Substitutions in a minibinder against riboflavin synthase

Target, riboflavin synthase from an unclassified Candidatus Omnitrophota bacterium: MFTGIIEELGKVGKISKRKEILNIGIKAKKIISNTKIGESVAVNGVCLTVVEKKEGLLFFDCIKETQKFTNLGNLRLNELVNLERPLKTDSLLSGHIVLGHVDGMGRILKKDKEGEEVNLYMEVDREIVSYLIPNGSIALDGVSLTIRDIGENYLSVRLIPYTLRTTTLGFKKPGDYLNIEVDILAKYIKKFLNIKEKKEITEDFLKEHGFL

Starting binder, 94 residues: GAREDARESLRILRELKRRMPPSFARVIEQARELVRQLLRKGSPAAARRLRQIAFMLRLILGPVRAGNNTPEDYAMMRAVRMSLVAHAQATLAQ

Structure prediction before any mutation:
Amino acid sequence: MFTGIIEELGKVGKISKRKEILNIGIKAKKIISNTKIGESVAVNGVCLTVVEKKEGLLFFDCIKETQKFTNLGNLRLNELVNLERPLKTDSLLSGHIVLGHVDGMGRILKKDKEGEEVNLYMEVDREIVSYLIPNGSIALDGVSLTIRDIGENYLSVRLIPYTLRTTTLGFKKPGDYLNIEVDILAKYIKKFLNIKEKKEITEDFLKEHGFL
Amino acid sequence: GAREDARESLRILRELKRRMPPSFARVIEQARELVRQLLRKGSPAAARRLRQIAFMLRLILGPVRAGNNTPEDYAMMRAVRMSLVAHAQATLAQ
């Protein structure tokens, strides 16, 4: 499990493919000394296992499904990626619980400046929208964020200067894709609403139960 | 209100401690302390968090009472409880 608080921007240093396995070598300075072979790392919010450490690089194997359904399948040399090590203890956090199981991708529509902050708008599938909670949590490329606007097929988030400087969200542009993981609380709520044949999370439901 | 939500949450957490595997006992006691801290905080944000906690705990209690839970079901319940704890801690830090 992860928190969505990025520890380091890594850089893709090597890419190779054998049969259907994509092997990615990511240059990491801060986390590499405390990361062992066999341990998990979130790479753009995708939980991957370290298979090798060599020459300042952490290597990961990315299976075909992960290549298809996350932005890891399209990584290029020198591209920046968000890195986070697993949650070690029950410490206080300013993020939320991030599993590292990406639910899909969304395309950046625009980034609007508001002083030193940026409002990022992204297109998302209607299925993903059905899990979104106003002012709730979401992970974008593994970054824990508060949802601002929710539309029929989009969401927006507000990015503060620290996030812009320290994560991929400051470097990605309109047209680029972000990995999305919806909040585990929303998944659990939807699971129980489906069992009771209540089809959607409504605004009245959210107000009644303290989510709004 | 907030007092009712806290009382309900504490009642459910006591029953969950009794019914769930012993490995959950520590997390359950941490959750009980956070509920008390949120009630003492008394802010509108803390009150909303208490409402959320009471609701989510009711959703967990039903399946636990039924007793037909798989290891996967307990793993999901653990992740949900950890998420509630994390949100409560974030609210208290404000």

The site was largely hydrophobic. The binder's third helix lay against target Tyr188, Ile189 and Phe192 and the stretch from Phe205 to Phe211. Its fourth helix ran from target Lys191 past Tyr188 and Leu185 to the loop residues Met1, Leu93 and Ile97. All structures and binding effects described here were computed, not observed. Each round made substitutions in the template, the best design up to that point.

Round 1 made S83A, and the predicted strength of binding grew. Binder Ser83, in the fourth helix, had touched target Ile97 and Leu185, whereas alanine touched only Ile97. Among shifts elsewhere, binder Phe55 and Leu59 gained contact with target Ile189. Alanine favors helices and has no hydroxyl to bury, either of which may have helped in this background. The variant became the template.

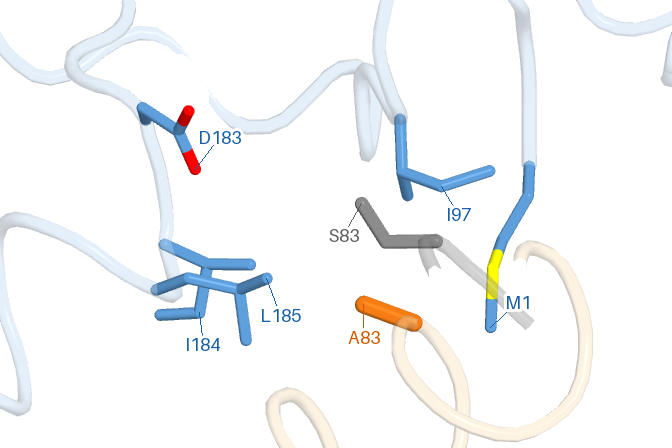
S83A near target Ile97 and Leu185, with the old side chain in gray, the new one in orange and target residues in blue. The close-ups each come from a single predicted structure, whose polar contacts are dashed; some don't hold up in repeat predictions, and the text doesn't count them.

In round 2, the H87F variant was predicted to lose a great deal of affinity. Binder His87, in the fourth helix, had rested against target Leu93, but the variant could not be placed reliably on the target. The larger, wholly nonpolar ring may have fitted poorly beside the loop. The template kept histidine.

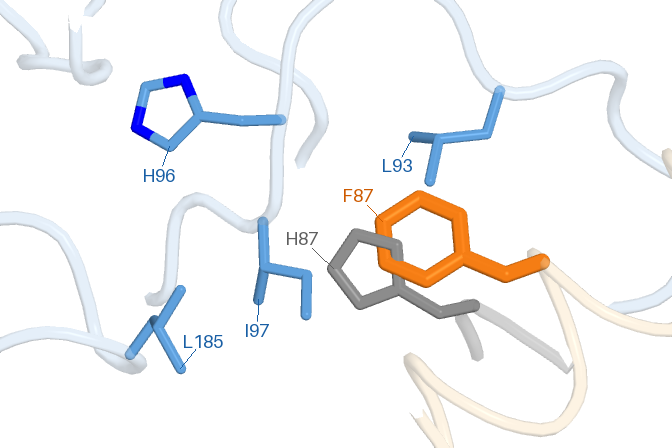
H87F with target Leu93, His96, Ile97 and Leu185.

Modelled binding after A86I, in round 3, deteriorated sharply. In the template, binder Ala86 lay against target Ile97, and with isoleucine no dependable complex emerged. A bulkier, beta-branched side chain may have kept the fourth helix from approaching the loop, and the substitution was dropped.

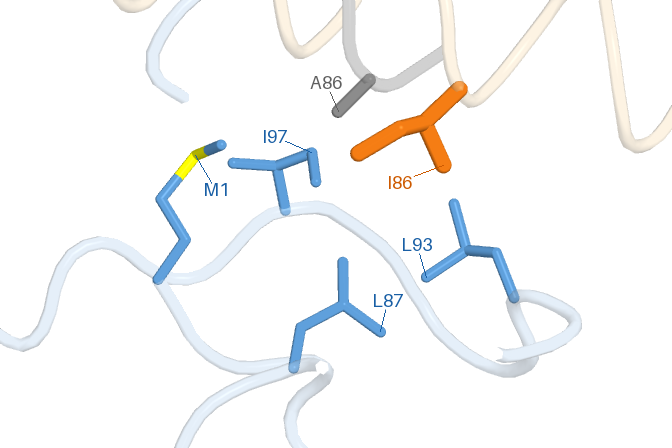
A86I with target Met1, Leu87, Leu93 and Ile97.

For the L84F variant in round 4, the computed strength of binding shrank greatly. Binder Leu84 had met target Leu185 from the fourth helix. The variant's position on the target was uncertain, so one could only infer that a rigid ring suited this spot less well than leucine, which stayed.

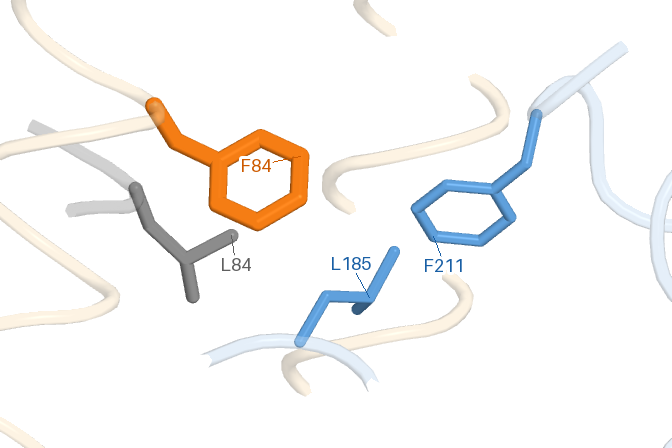
L84F with target Leu185 and Phe211.

Round 5 combined L59R+A83F, and the binder lost much of its predicted affinity. Binder Leu59, in the third helix, had contacted target Tyr188, Ile189 and Leu193, with a backbone hydrogen bond to Tyr188, while binder Ala83 touched target Ile97. No trustworthy arrangement was found for the variant, which was discarded. The new charge, the new bulk or both could have been responsible.

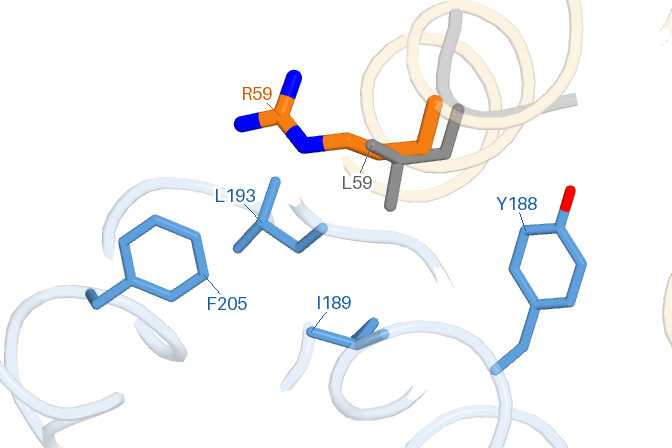
L59R in the double variant, laid onto the earlier design's pose, with target Tyr188, Ile189, Leu193 and Phe205.

After L59R alone, in round 6, modelled binding again deteriorated severely, and the complex was again poorly defined. Arginine was therefore sufficient for a large loss, probably because it brought a charge into a hydrophobic patch. The effect of A83F by itself remained unknown, and the template was unchanged.

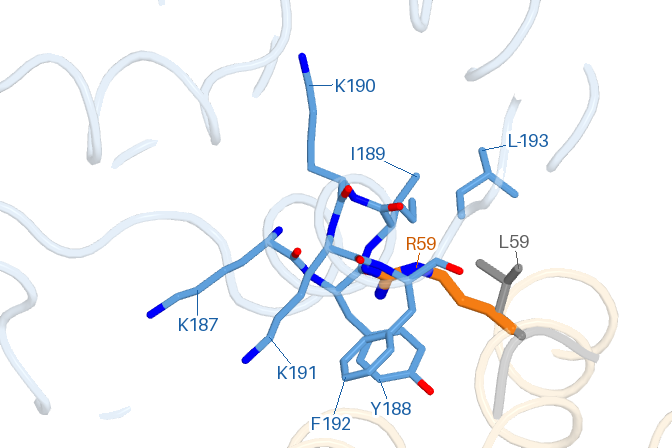
L59R laid onto the earlier design's pose, with target Tyr188, Ile189, Phe192 and Leu193.

For F55L+A83L in round 7, the expected strength of binding fell steeply. Binder Phe55, in the third helix, had sat among target Ile189, Phe205, His209 and Phe211, and binder Ala83 against target Ile97. The variant had no convincing placement and was set aside. Leucine may have underfilled the aromatic cluster at 55 or crowded the loop at 83, but the two effects were not separated.

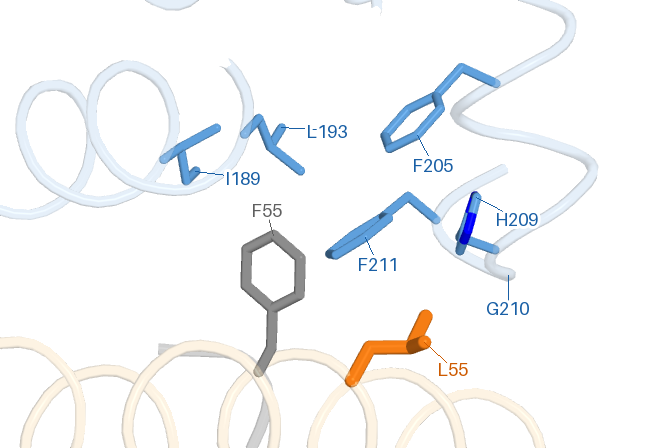
F55L with target Ile189, Phe205, His209 and Phe211.

The L59F+A90N variant of round 8 was predicted to lose affinity heavily. It replaced binder Leu59, on the target helix around Tyr188, and binder Ala90, which touched target Leu93 from near the end of the fourth helix. With no reliable model of the complex, the loss could not be assigned to either the larger ring or the polar amide. Neither was kept.

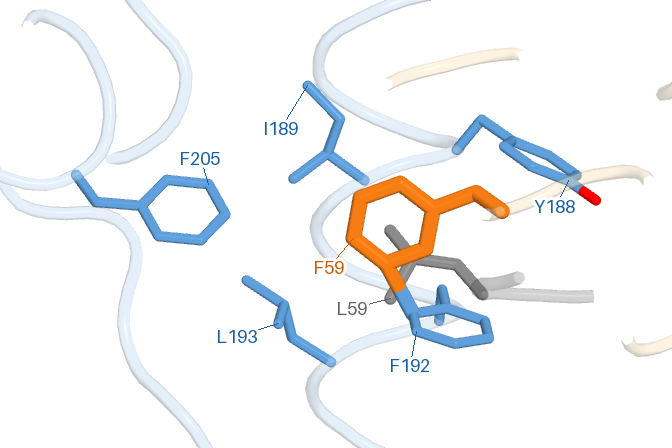
L59F with target Tyr188, Ile189, Phe192 and Leu193.

In round 9, computed binding after Q52M improved. Like glutamine before it, binder Met52 in the third helix lay against target Gly210 and Phe211 and made a backbone-to-backbone hydrogen bond with target His209. Elsewhere, binder Ala83 gained contact with target Leu185. Since position 52 kept its partners, a plausible reason was that a nonpolar chain of similar length suited the Phe211 ring better than an amide. The template now carried Q52M+S83A.

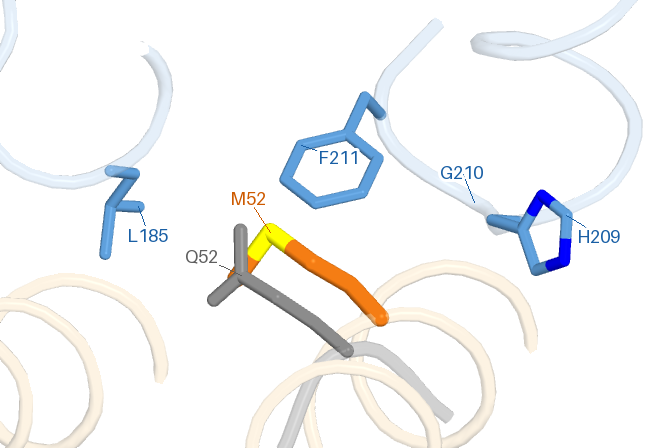
Q52M with target His209, Gly210 and Phe211.

For R81L+A83S in round 10, the predicted strength of binding grew greatly. Binder position 81, in the fourth helix, had no persistent target contact as arginine or leucine, and the restored Ser83 touched target Ile97 and Leu185 just as alanine had. Binder Arg78 and Met82 picked up target Met1 and Ile97 respectively, while binder Met77, Ala79 and Ala86 lost contacts.

The helix may have settled differently, but the contacts did not explain so large a gain. Nor could either substitution be credited alone, since alanine had been preferred at 83 only in a different background. Both entered the template.

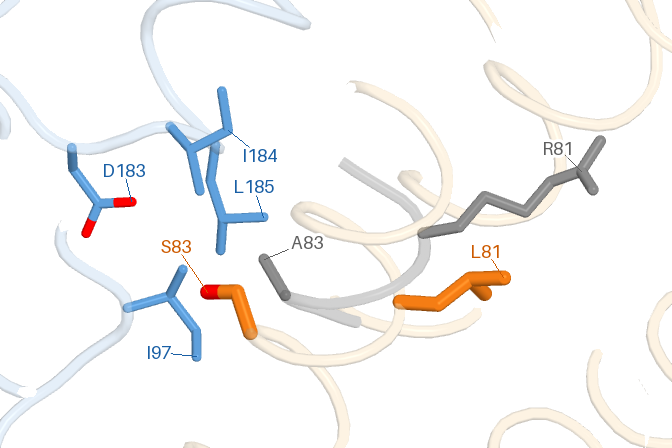
R81L+A83S with target Ile97, Asp183, Ile184 and Leu185.

The M76E variant of round 11 roughly kept its predicted affinity. Binder Met76, in the fourth helix, had contacted target Ile184, Lys187 and Tyr188. Glutamate retained Tyr188 and formed a salt bridge with target Lys191, while binder Leu59 lost its backbone hydrogen bond. The charge pair may have offset the lost interactions. The template kept methionine.

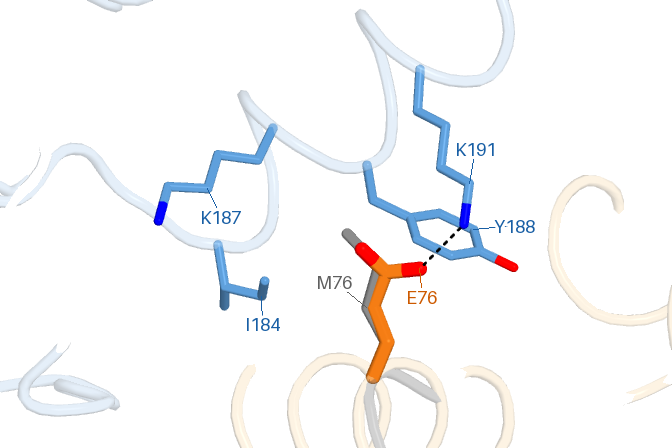
M76E with target Ile184, Lys187, Tyr188 and Lys191.

Modelled binding after L59Q, in round 12, deteriorated greatly. Binder Leu59 had contacted target Tyr188, Ile189 and Phe192, but glutamine held only Phe192 and lacked the backbone hydrogen bond. Binder Phe55, Met56 and Met76 lost contacts too. Together with L59R, this suggested that the patch disfavored polar side chains even when uncharged. Leucine stayed.

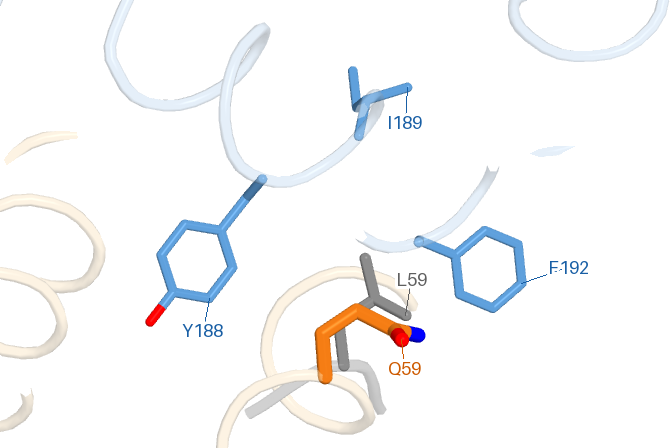
L59Q with target Tyr188, Ile189 and Phe192.

For V80F in round 13, the computed strength of binding shrank. Both side chains reached target Leu185 and Tyr188 from the fourth helix. Although new contacts appeared elsewhere, binder Phe55 left target Ile189, binder Met56 left target Tyr188, and binder Leu59 lost its hydrogen bond. The ring may have displaced the neighboring third helix, and it was not adopted.

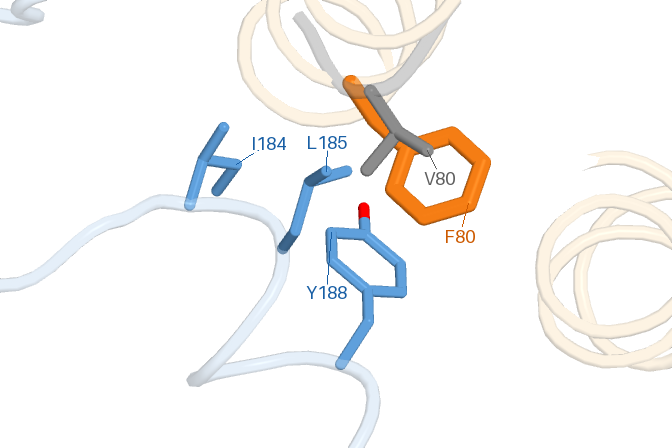
V80F with target Ile184, Leu185 and Tyr188.

In round 14, the M56T+D73E variant was predicted to lose much of its affinity. Binder Met56, in the third helix, had spanned target Leu185, Tyr188, Ile189 and Phe211, whereas threonine only grazed Leu185 and Phe211. In the fourth helix, the salt bridge from binder Asp73 to target Lys191 dwindled to a faint contact with glutamate, despite the conserved charge. Either loss could have mattered, and the template stood.

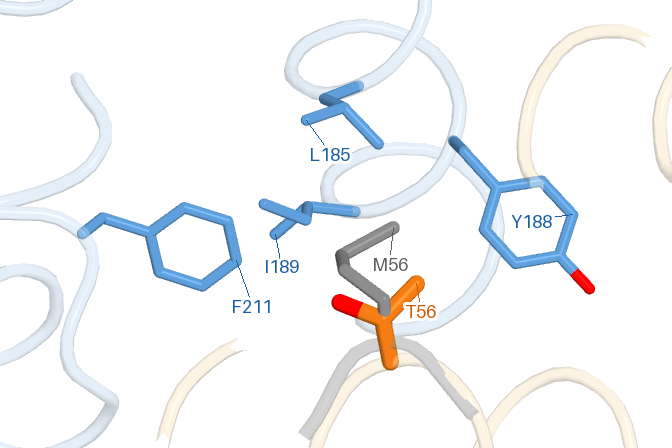
M56T with target Leu185, Tyr188, Ile189 and Phe211.

Expected binding after M76E+R78H, in round 15, remained comparable. Binder Glu76 again paired with target Lys191, and this time binder Asp73 lost its bridge to that lysine. Binder His78, also in the fourth helix, only brushed target Met1, where arginine had rested. One acid may have stood in for the other, and the Met1 contact seemed dispensable here. The pair was not carried forward.

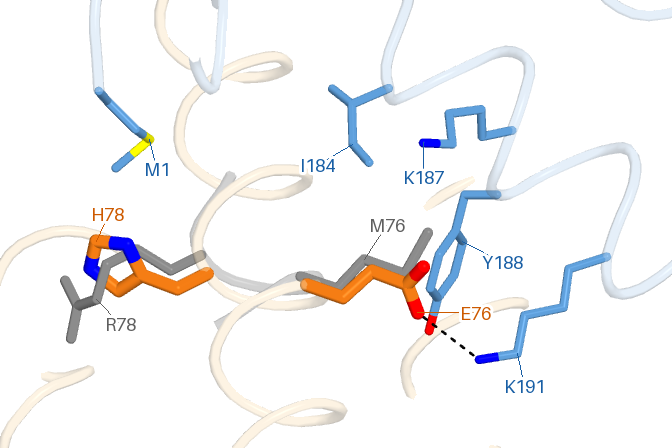
M76E+R78H with target Met1, Tyr188 and Lys191.

For A90K in round 16, the predicted strength of binding grew. Binder Ala90 had no lasting target contact in this template. Lysine lay against target Leu93 and hydrogen-bonded to the backbone of target Gly95. Its length probably let it reach the loop, offering a hydrocarbon stem for packing and an amine for hydrogen bonding. The substitution was kept.

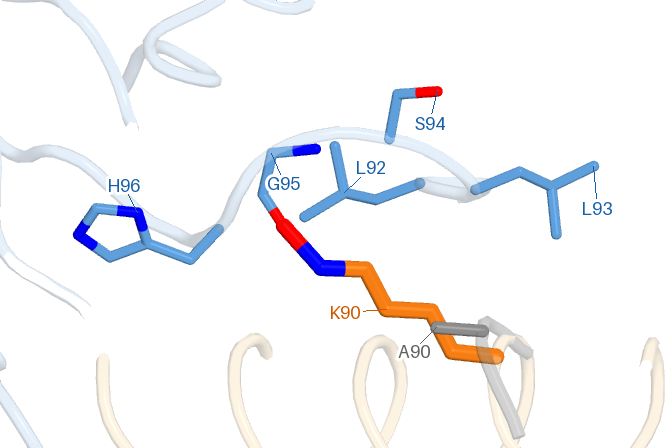
A90K with target Leu92, Leu93, Ser94 and Gly95.

The best design carried Q52M+R81L+A90K and was predicted to bind far better than the starting binder: GAREDARESLRILRELKRRMPPSFARVIEQARELVRQLLRKGSPAAARRLRMIAFMLRLILGPVRAGNNTPEDYAMMRAVLMSLVAHAQKTLAQ

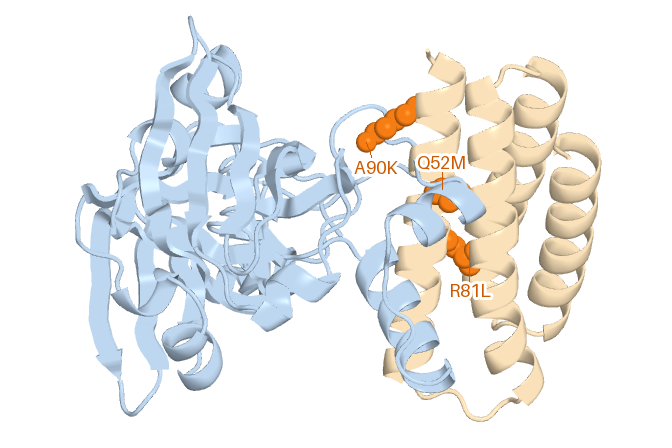
The final complex, with the target in pale blue, the binder in pale orange and side chains that differ from the start as orange spheres.

Overall, the predictions favored a hydrophobic face on the binder's third helix, with Met52, Phe55, Met56 and Leu59 covering the target from Tyr188 and Ile189 across to Phe211. On the fourth helix, they favored the aliphatic binder residues Val80 and Leu84 against target Leu185, small residues at 83 and 86, and histidine over phenylalanine at 87. At the edges, the favored designs had an acid facing target Lys191, usually binder Asp73, and the best added Lys90 reaching the target loop. Binder position 76 accepted methionine or glutamate, and Leu81, off the interface, was favored in combination with Ser83.

The predictions disfavored arginine or glutamine at binder position 59 and the bulkier side chains tried at 80, 84, 86 and 87, hydrophobic though these were. Smaller residues at 55 or 56 and large ones at 83 also appeared in poor variants, but only alongside other substitutions, so the case against them was weaker.